Reading an antibody interface on a bacterial 8-oxo-dGTP diphosphatase, one replacement at a time

The target is 8-oxo-dGTP diphosphatase from Alphaproteobacteria, an enzyme of a family known for clearing oxidized nucleotides before they can be built into DNA. The sequence used here may be one domain of the protein.

Target sequence: MVQKQIAAGIILHAGKILIGQRKKGKDLEFLWELPGGKLEQGETLQDCLKRELMEEMGLEVKVGSLFMQKAYDYDFGSFVINAFFAETKSFDIPKICEHEQVLWVYPKELLKYEFSPADVPIIKAYINSLEA

The binder is an antibody Fv, a heavy and a light variable domain. Residues are numbered sequentially along each chain, not by an antibody scheme.

Starting design, heavy then light: VH: DVQLQESGPSLVKPSQTLSLTCSVTGDLVRLQIWSWIRKFPGNRLEYMGYVASDGTTEYNPSLKSRISITRDTSKNQYYLDLNSVTTEDTATYYCANYGLRYWGQGTLVTVSA VL: DIVLTQSPATLSVTPGNSVSLSCRASQSVYTGLHWYQQKSHESPRLLIKAADLRMSGIPSRFSGSGSGTDFTLSINSVETEDFGMYFCQQSWDNPYTFGGGTKLEIK

Here is the predicted structure of the unmutated complex.
Amino acid sequence: MVQKQIAAGIILHAGKILIGQRKKGKDLEFLWELPGGKLEQGETLQDCLKRELMEEMGLEVKVGSLFMQKAYDYDFGSFVINAFFAETKSFDIPKICEHEQVLWVYPKELLKYEFSPADVPIIKAYINSLEA
Amino acid sequence: DVQLQESGPSLVKPSQTLSLTCSVTGDLVRLQIWSWIRKFPGNRLEYMGYVASDGTTEYNPSLKSRISITRDTSKNQYYLDLNSVTTEDTATYYCANYGLRYWGQGTLVTVSA
Amino acid sequence: DIVLTQSPATLSVTPGNSVSLSCRASQSVYTGLHWYQQKSHESPRLLIKAADLRMSGIPSRFSGSGSGTDFTLSINSVETEDFGMYFCQQSWDNPYTFGGGTKLEIK
């Protein structure tokens, strides 16, 4: 089984983090997630995150350090989620192509949103890191 | 409107497998995450676990691999199997969605000889 | 497991008075604490999510507060339909756990 690589963003501006709600009709519909997508041939994970955010949201980001890497094994295959810090210059989201909606939220409000199971450990780790 | 309804036997003998069905209307089992919860005599609630559309399951560690939560998306149902039951498994069993906003009516299962 | 301790176990109140129900967690659950009402012969009803988010359809007399280990459900001017059991539940750590409940009854 080939492990698929996913780049996801802890996307920050002015103390808020960007989250996206999965579209109606998709698996885990209406659950929230960190924006990102699957790695394609010939790119780095950082380039993947930049490309996915531009494609999905028209969003230009400065990609920072890797925060967390989490592997998942499912019946249909294995995935690794690579969560990177990323920054934007504003709250502007030029388009929303892949999500039902997107929101900028303060970290203290994150637990009001139901995240897909794969994102939950990353969200909890992020919340915990802010208490340190 | 999302509606959940539990069905299955009300009496199970010790050492047998407790098997319950949750029938879902108003939402698609294949697209969502679905949970089982039980309430013991004396008002103690226990979260048992969930099954998700991506194949992920998460179980309460106290159930020590006795538990299995599965689904049949063609019937829009999901299931609880609890192996090797004892009288301590006597409880009202609820199915519910992931966020525990929508609950079934509950079904009392008694484990006795 | 995270233990949630609810107090008092029973709370007797005259309709029209206000009450507060306590839930204390054995370790921090941040704001991952939720409140449910369960009346006789009914399923639990989610009232408050994530410490202070009142669910749609829940009367404004219900409110939640707290973070970390100490949480409060407040009912301003209790009505007769409010009598029943109240449970807190944490979703921070596996397994999710519930408190032992507070019974709200007519005085």

Everything said here about structure and binding comes from computer prediction, not from measurement.

The site has two halves. The heavy chain faces a loop and strand running from target Gly25 to Leu31, together with Tyr74 to Phe76 and Pro117. The light chain faces helices carrying target Lys108, Leu111, Lys112, Lys124, Ile127 and Asn128, with Glu114 nearby. The surface therefore mixes acidic, basic and greasy patches. Each variant below is built on the best design so far, called the incumbent, and compared with it.

The first variant makes the replacement Tyr98Trp in the third heavy-chain loop. It is predicted to bind far worse, and the incumbent stays. In the incumbent, heavy Tyr98 makes only slight contact with target Leu31, Glu114, Phe115 and Val120. With tryptophan, the model finds no placement it can trust, so there are no new contacts to read. Tryptophan is larger than tyrosine, and the extra bulk may be hard to fit here.

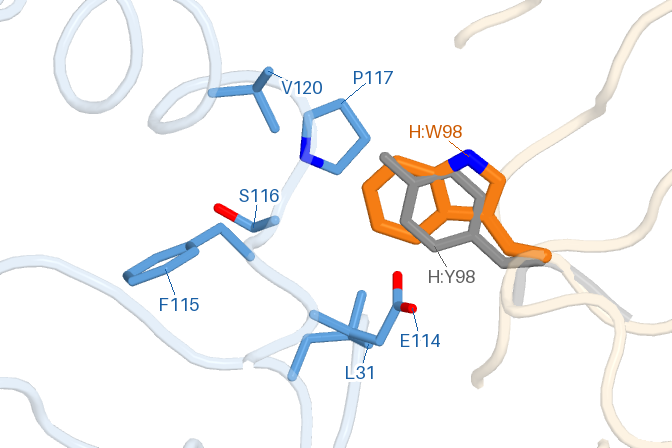
Heavy Tyr98Trp, with the old side chain in gray, the new one in orange and target residues in blue, including Leu31, Glu114, Phe115 and Val120. Only one of the repeated predictions is pictured each time, with dashes for its possible hydrogen bonds; only those that persist from model to model count as bonds in the text.

The next variant carries Tyr50Leu, in the second heavy-chain loop. Computed binding goes down sharply, and the incumbent is kept. Heavy Tyr50 lies against target Pro117; once it becomes leucine, the predicted complex loses its definition. Leucine is still greasy but lacks the aromatic ring, which suggests that the ring matters against this proline.

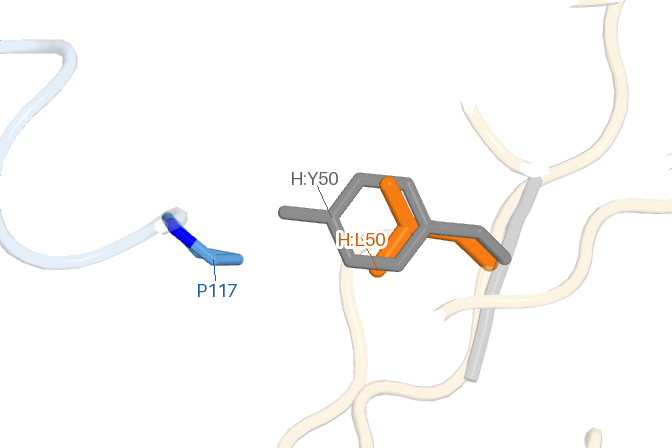
Heavy Tyr50Leu beside target Pro117.

Two replacements come together in the following variant: heavy Tyr98Asn and light Trp92Ser, the latter in the third light-chain loop. The pair is predicted to bind far worse, so neither is carried forward. Heavy Tyr98 has the light touch already described. Light Trp92 does more, covering target Leu111, Lys124 and Ile127 while its backbone hydrogen-bonds to Lys124. The variant has no reliable pose. Both replacements trade an aromatic side chain for a small polar one, a plausible cause, but the pair cannot show which matters more.

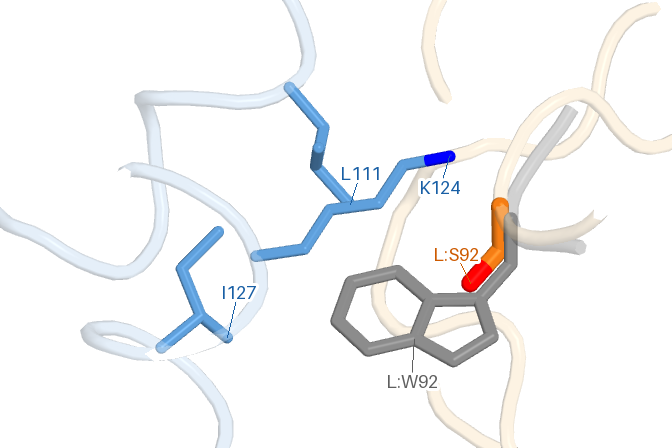
Light Trp92Ser, laid onto the earlier design's pose, near target Leu111, Lys124 and Ile127.

Arg30Lys, in the first heavy-chain loop, is tried next. This one is predicted to bind worse, and the incumbent remains. Both side chains are positively charged, and both only graze target Asp27. The visible losses are elsewhere: heavy Asp54 no longer rests on target Tyr74, and light Leu53 no longer covers target Lys112. Why so mild a replacement should go with those losses is not explained by the contacts.

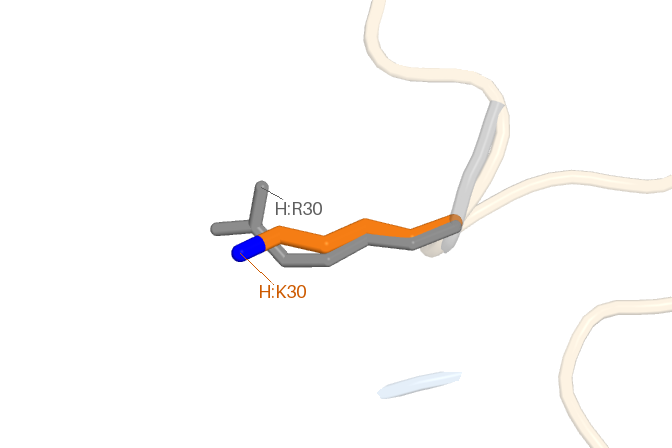
Heavy Arg30Lys, with no target residue close enough to be drawn.

The neighboring position is the subject of the next variant, Leu31Asn on the heavy chain. It is predicted to bind better and becomes the new incumbent. Heavy Leu31 touches target Gly25 and Glu29, and its backbone hydrogen-bonds to the backbone of Leu28 and Glu29. Asparagine keeps those backbone bonds and the contact with Glu29, though not the one with Gly25. Heavy Thr56 also gains contact with target Tyr74. A likely reason is that a polar side chain suits this charged stretch better than a greasy one.

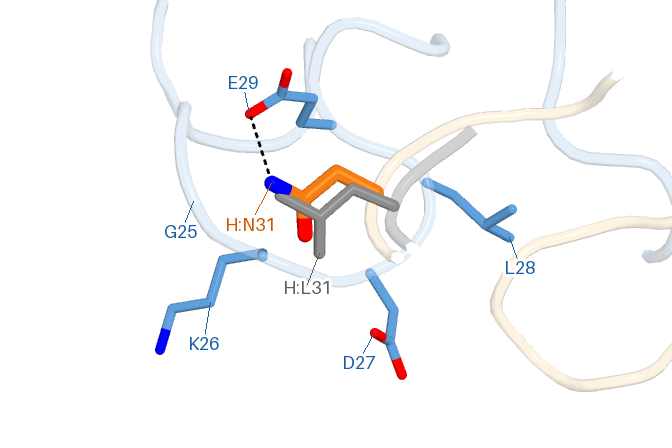
Heavy Leu31Asn against target Gly25, Lys26, Asp27, Leu28 and Glu29.

Now two heavy-chain replacements are made on that design: Gln32Arg in the first loop and Asp54Gly in the second. Computed binding falls a long way, and the incumbent holds. Locally, the picture looks favorable. Heavy Gln32 barely reaches target Glu29 and Phe30, whereas arginine forms a salt bridge with Glu29, hydrogen-bonds to its backbone and covers Phe30. Heavy Gly54 gains a backbone-to-backbone hydrogen bond with target Asp75, and heavy Ser53 gains contact with Leu28. Against this, heavy Tyr50 leaves target Pro117, and the backbone of light Ser91 loses its hydrogen bond to Lys124. Those losses may outweigh the gains, but the blame cannot be divided between the two replacements.

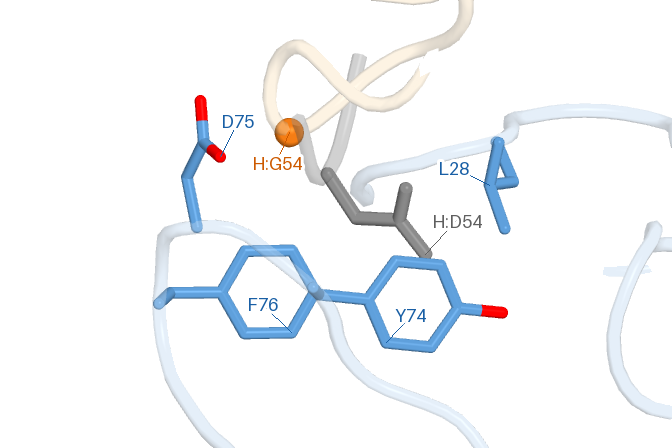
Heavy Asp54Gly near target Leu28, Tyr74, Asp75 and Phe76.

With Thr56Ile, also in the second heavy-chain loop, predicted binding is about the same, and the incumbent is retained. Threonine lies against target Tyr74, and isoleucine does too. The greasier side chain keeps the contact without adding a new one, which fits the lack of change.

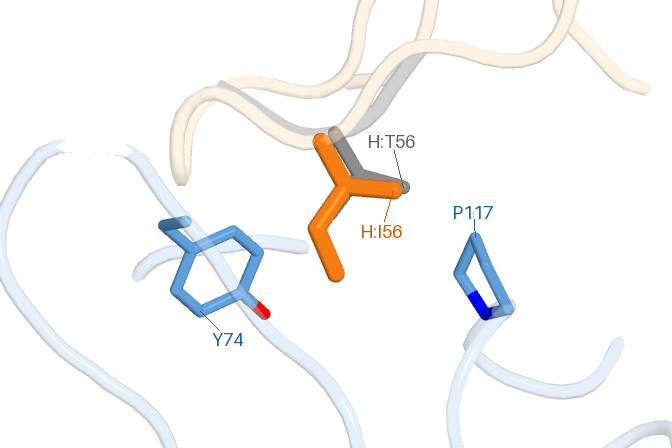
Heavy Thr56Ile near target Tyr74 and Pro117.

Light Trp92 returns in a variant of its own, this time as Trp92Met. It is predicted to bind much worse, and the incumbent is unchanged. The tryptophan covers target Leu111, Lys124 and Ile127; with methionine, no dependable arrangement of the complex emerges. Methionine is greasy and fairly long but not aromatic, so grease alone does not seem to replace the broad ring system. Here the loss belongs to this position alone.

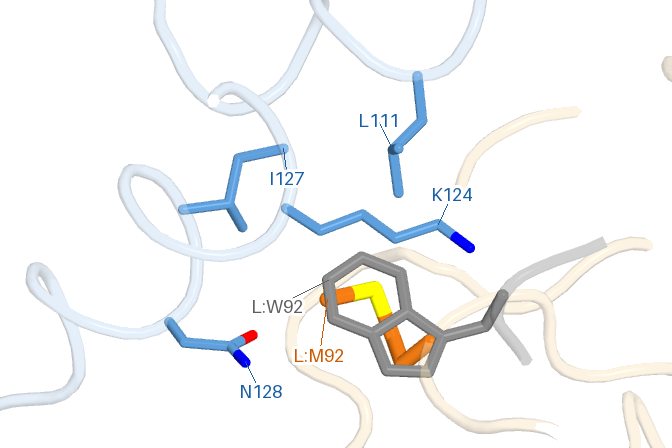
Light Trp92Met near target Leu111, Lys124, Ile127 and Asn128.

Heavy position 32 is also revisited, with Gln32Lys as the only replacement. Computed binding goes up, and this variant is the new incumbent. Where glutamine makes only passing contact with target Glu29 and Phe30, lysine lies against Glu29 and forms a salt bridge with it. Nearby, the side chain of heavy Asn31 gains a hydrogen bond to the backbone of target Gly25, along with contacts to Lys26 and Asp27. Placing a positive charge beside an acidic residue is the simplest explanation.

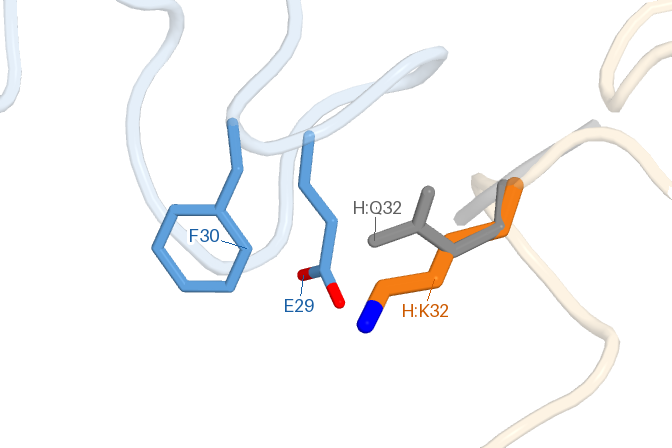
Heavy Gln32Lys near target Glu29 and Phe30.

On the light chain, Leu53Phe in the second loop is predicted to bind worse, leaving the incumbent in place. Leucine and phenylalanine both cover target Lys112, so the listed contact does not account for the drop. Phenylalanine is bulkier, and perhaps the space around this lysine favors the smaller side chain.

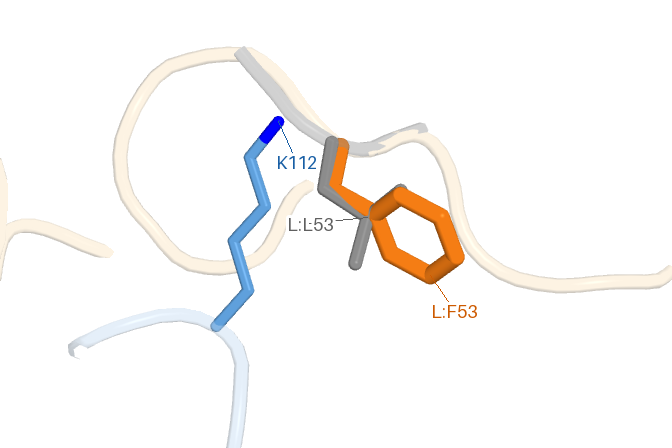
Light Leu53Phe against target Lys112.

Light Lys49Ile changes a framework residue, outside the binding loops. The variant is predicted to bind far worse, and the incumbent stands. Lysine makes a salt bridge with target Glu114. Isoleucine has no charge to offer, and the prediction no longer gives a trustworthy pose. Losing the charge pair is the likeliest reason.

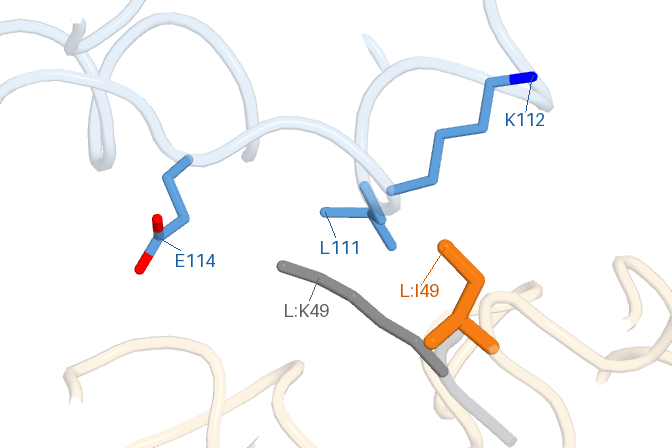
Light Lys49Ile near target Leu111, Lys112 and Glu114.

The same light-chain position appears again as Lys49Arg, paired with Gly99Asn in the third heavy-chain loop. Together they are predicted to bind far worse, and neither is kept. Heavy Gly99 scarcely meets target Glu114, while asparagine hydrogen-bonds to it and lies against it. Light Arg49, however, hydrogen-bonds to the backbone of target Lys112 instead of pairing with Glu114, and light Asp52 loses its salt bridge with Lys112. Two lost charge pairs may cost more than the new contacts return, though the replacements cannot be judged separately.

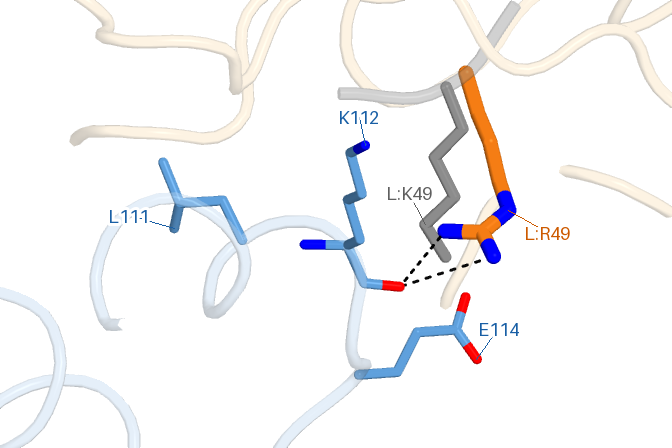
Light Lys49Arg near target Leu111, Lys112 and Glu114.

Another cross-chain pair follows: heavy Tyr98Lys and light Ser91Asn. Computed binding again drops steeply, and the incumbent survives. Heavy Tyr98 now lies against target Leu31, but lysine leaves it and only brushes Glu114. The backbone of light Ser91 hydrogen-bonds to target Lys124; Asn91 has no steady contact. The first heavy-chain loop also shifts its bonds: Arg30 gains some to Gly25 and Leu28, while Asn31 gains one to Glu29 but loses its contacts with Gly25, Lys26 and Asp27. Losing an aromatic contact with a greasy residue may contribute, but the pair leaves its share unknown.

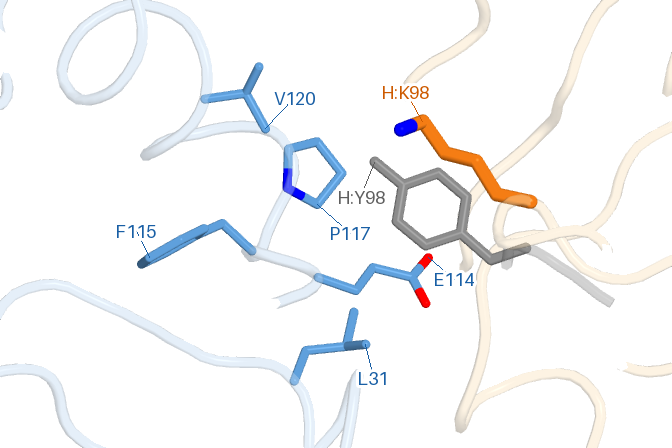
Heavy Tyr98Lys near target Leu31, Glu114, Phe115, Pro117 and Val120.

Heavy Asp54Glu and light Ser91Asp are then combined. This pair is predicted to bind better, and it becomes the incumbent. Heavy Asp54 only skims target Tyr74 and Phe76, whereas glutamate, longer by one carbon, lies against both and Leu28 as well. At light position 91, the backbone hydrogen bond to target Lys124 is kept. The added reach of glutamate is a reasonable explanation, and a negative charge near Lys124 could also help, but neither replacement is tested alone.

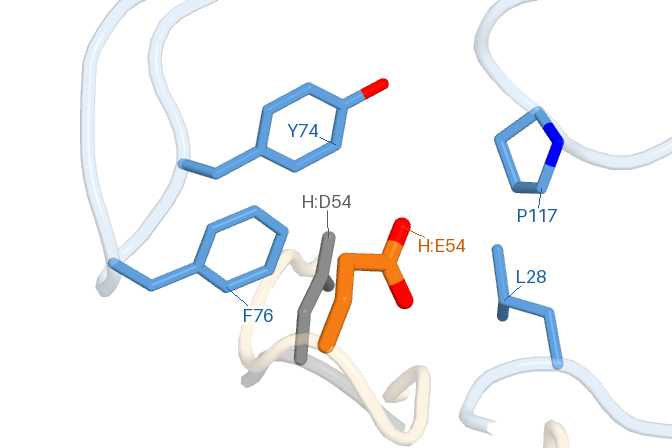
Heavy Asp54Glu near target Leu28, Tyr74, Phe76 and Pro117.

That variant is the overall best. It carries heavy Leu31Asn, Gln32Lys and Asp54Glu with light Ser91Asp, and is predicted to bind far better than the starting design.

Final design, heavy then light: VH: DVQLQESGPSLVKPSQTLSLTCSVTGDLVRNKIWSWIRKFPGNRLEYMGYVASEGTTEYNPSLKSRISITRDTSKNQYYLDLNSVTTEDTATYYCANYGLRYWGQGTLVTVSA VL: DIVLTQSPATLSVTPGNSVSLSCRASQSVYTGLHWYQQKSHESPRLLIKAADLRMSGIPSRFSGSGSGTDFTLSINSVETEDFGMYFCQQDWDNPYTFGGGTKLEIK

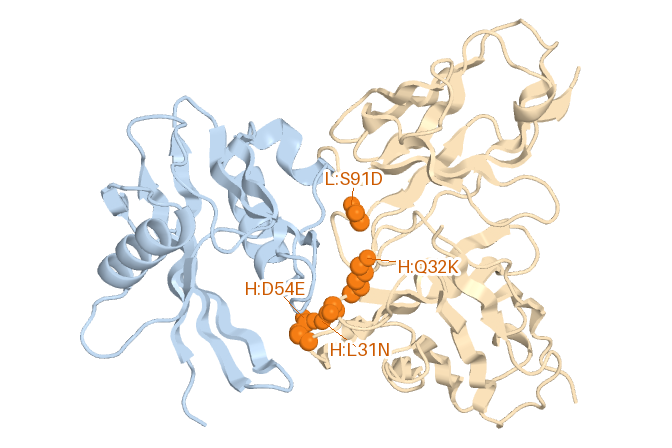
The whole final complex, with the target in pale blue, the binder in pale orange and the side chains that differ from the start as orange spheres.

What does this target want from a binder? The predictions favor aromatic anchors: heavy Tyr50 on target Pro117 and light Trp92 across Leu111, Lys124 and Ile127. Heavy Tyr98 also looks worth keeping, since tryptophan alone fares far worse, as do the pairs containing asparagine or lysine there.

Charge should answer charge. Heavy Lys32 suits target Glu29; arginine makes a similar salt bridge but appears only in a failing pair, so it remains unsettled. Light Lys49 should stay opposite Glu114: isoleucine alone is strongly disfavored, and arginine fares badly in company. Light Asp52 pairs with Lys112 in the final design, though no replacement tests it directly.

Near target Leu28 and Glu29, polar Asn31 is favored over leucine on the heavy chain. Glutamate at heavy 54 and aspartate at light 91 are favored as a pair, with their separate shares unknown. Heavy position 56 tolerates threonine or isoleucine, while arginine at heavy 30 and leucine at light 53 are preferred to the alternatives tried. Above all, the predictions advise against giving up an aromatic anchor or a salt bridge for a new contact elsewhere.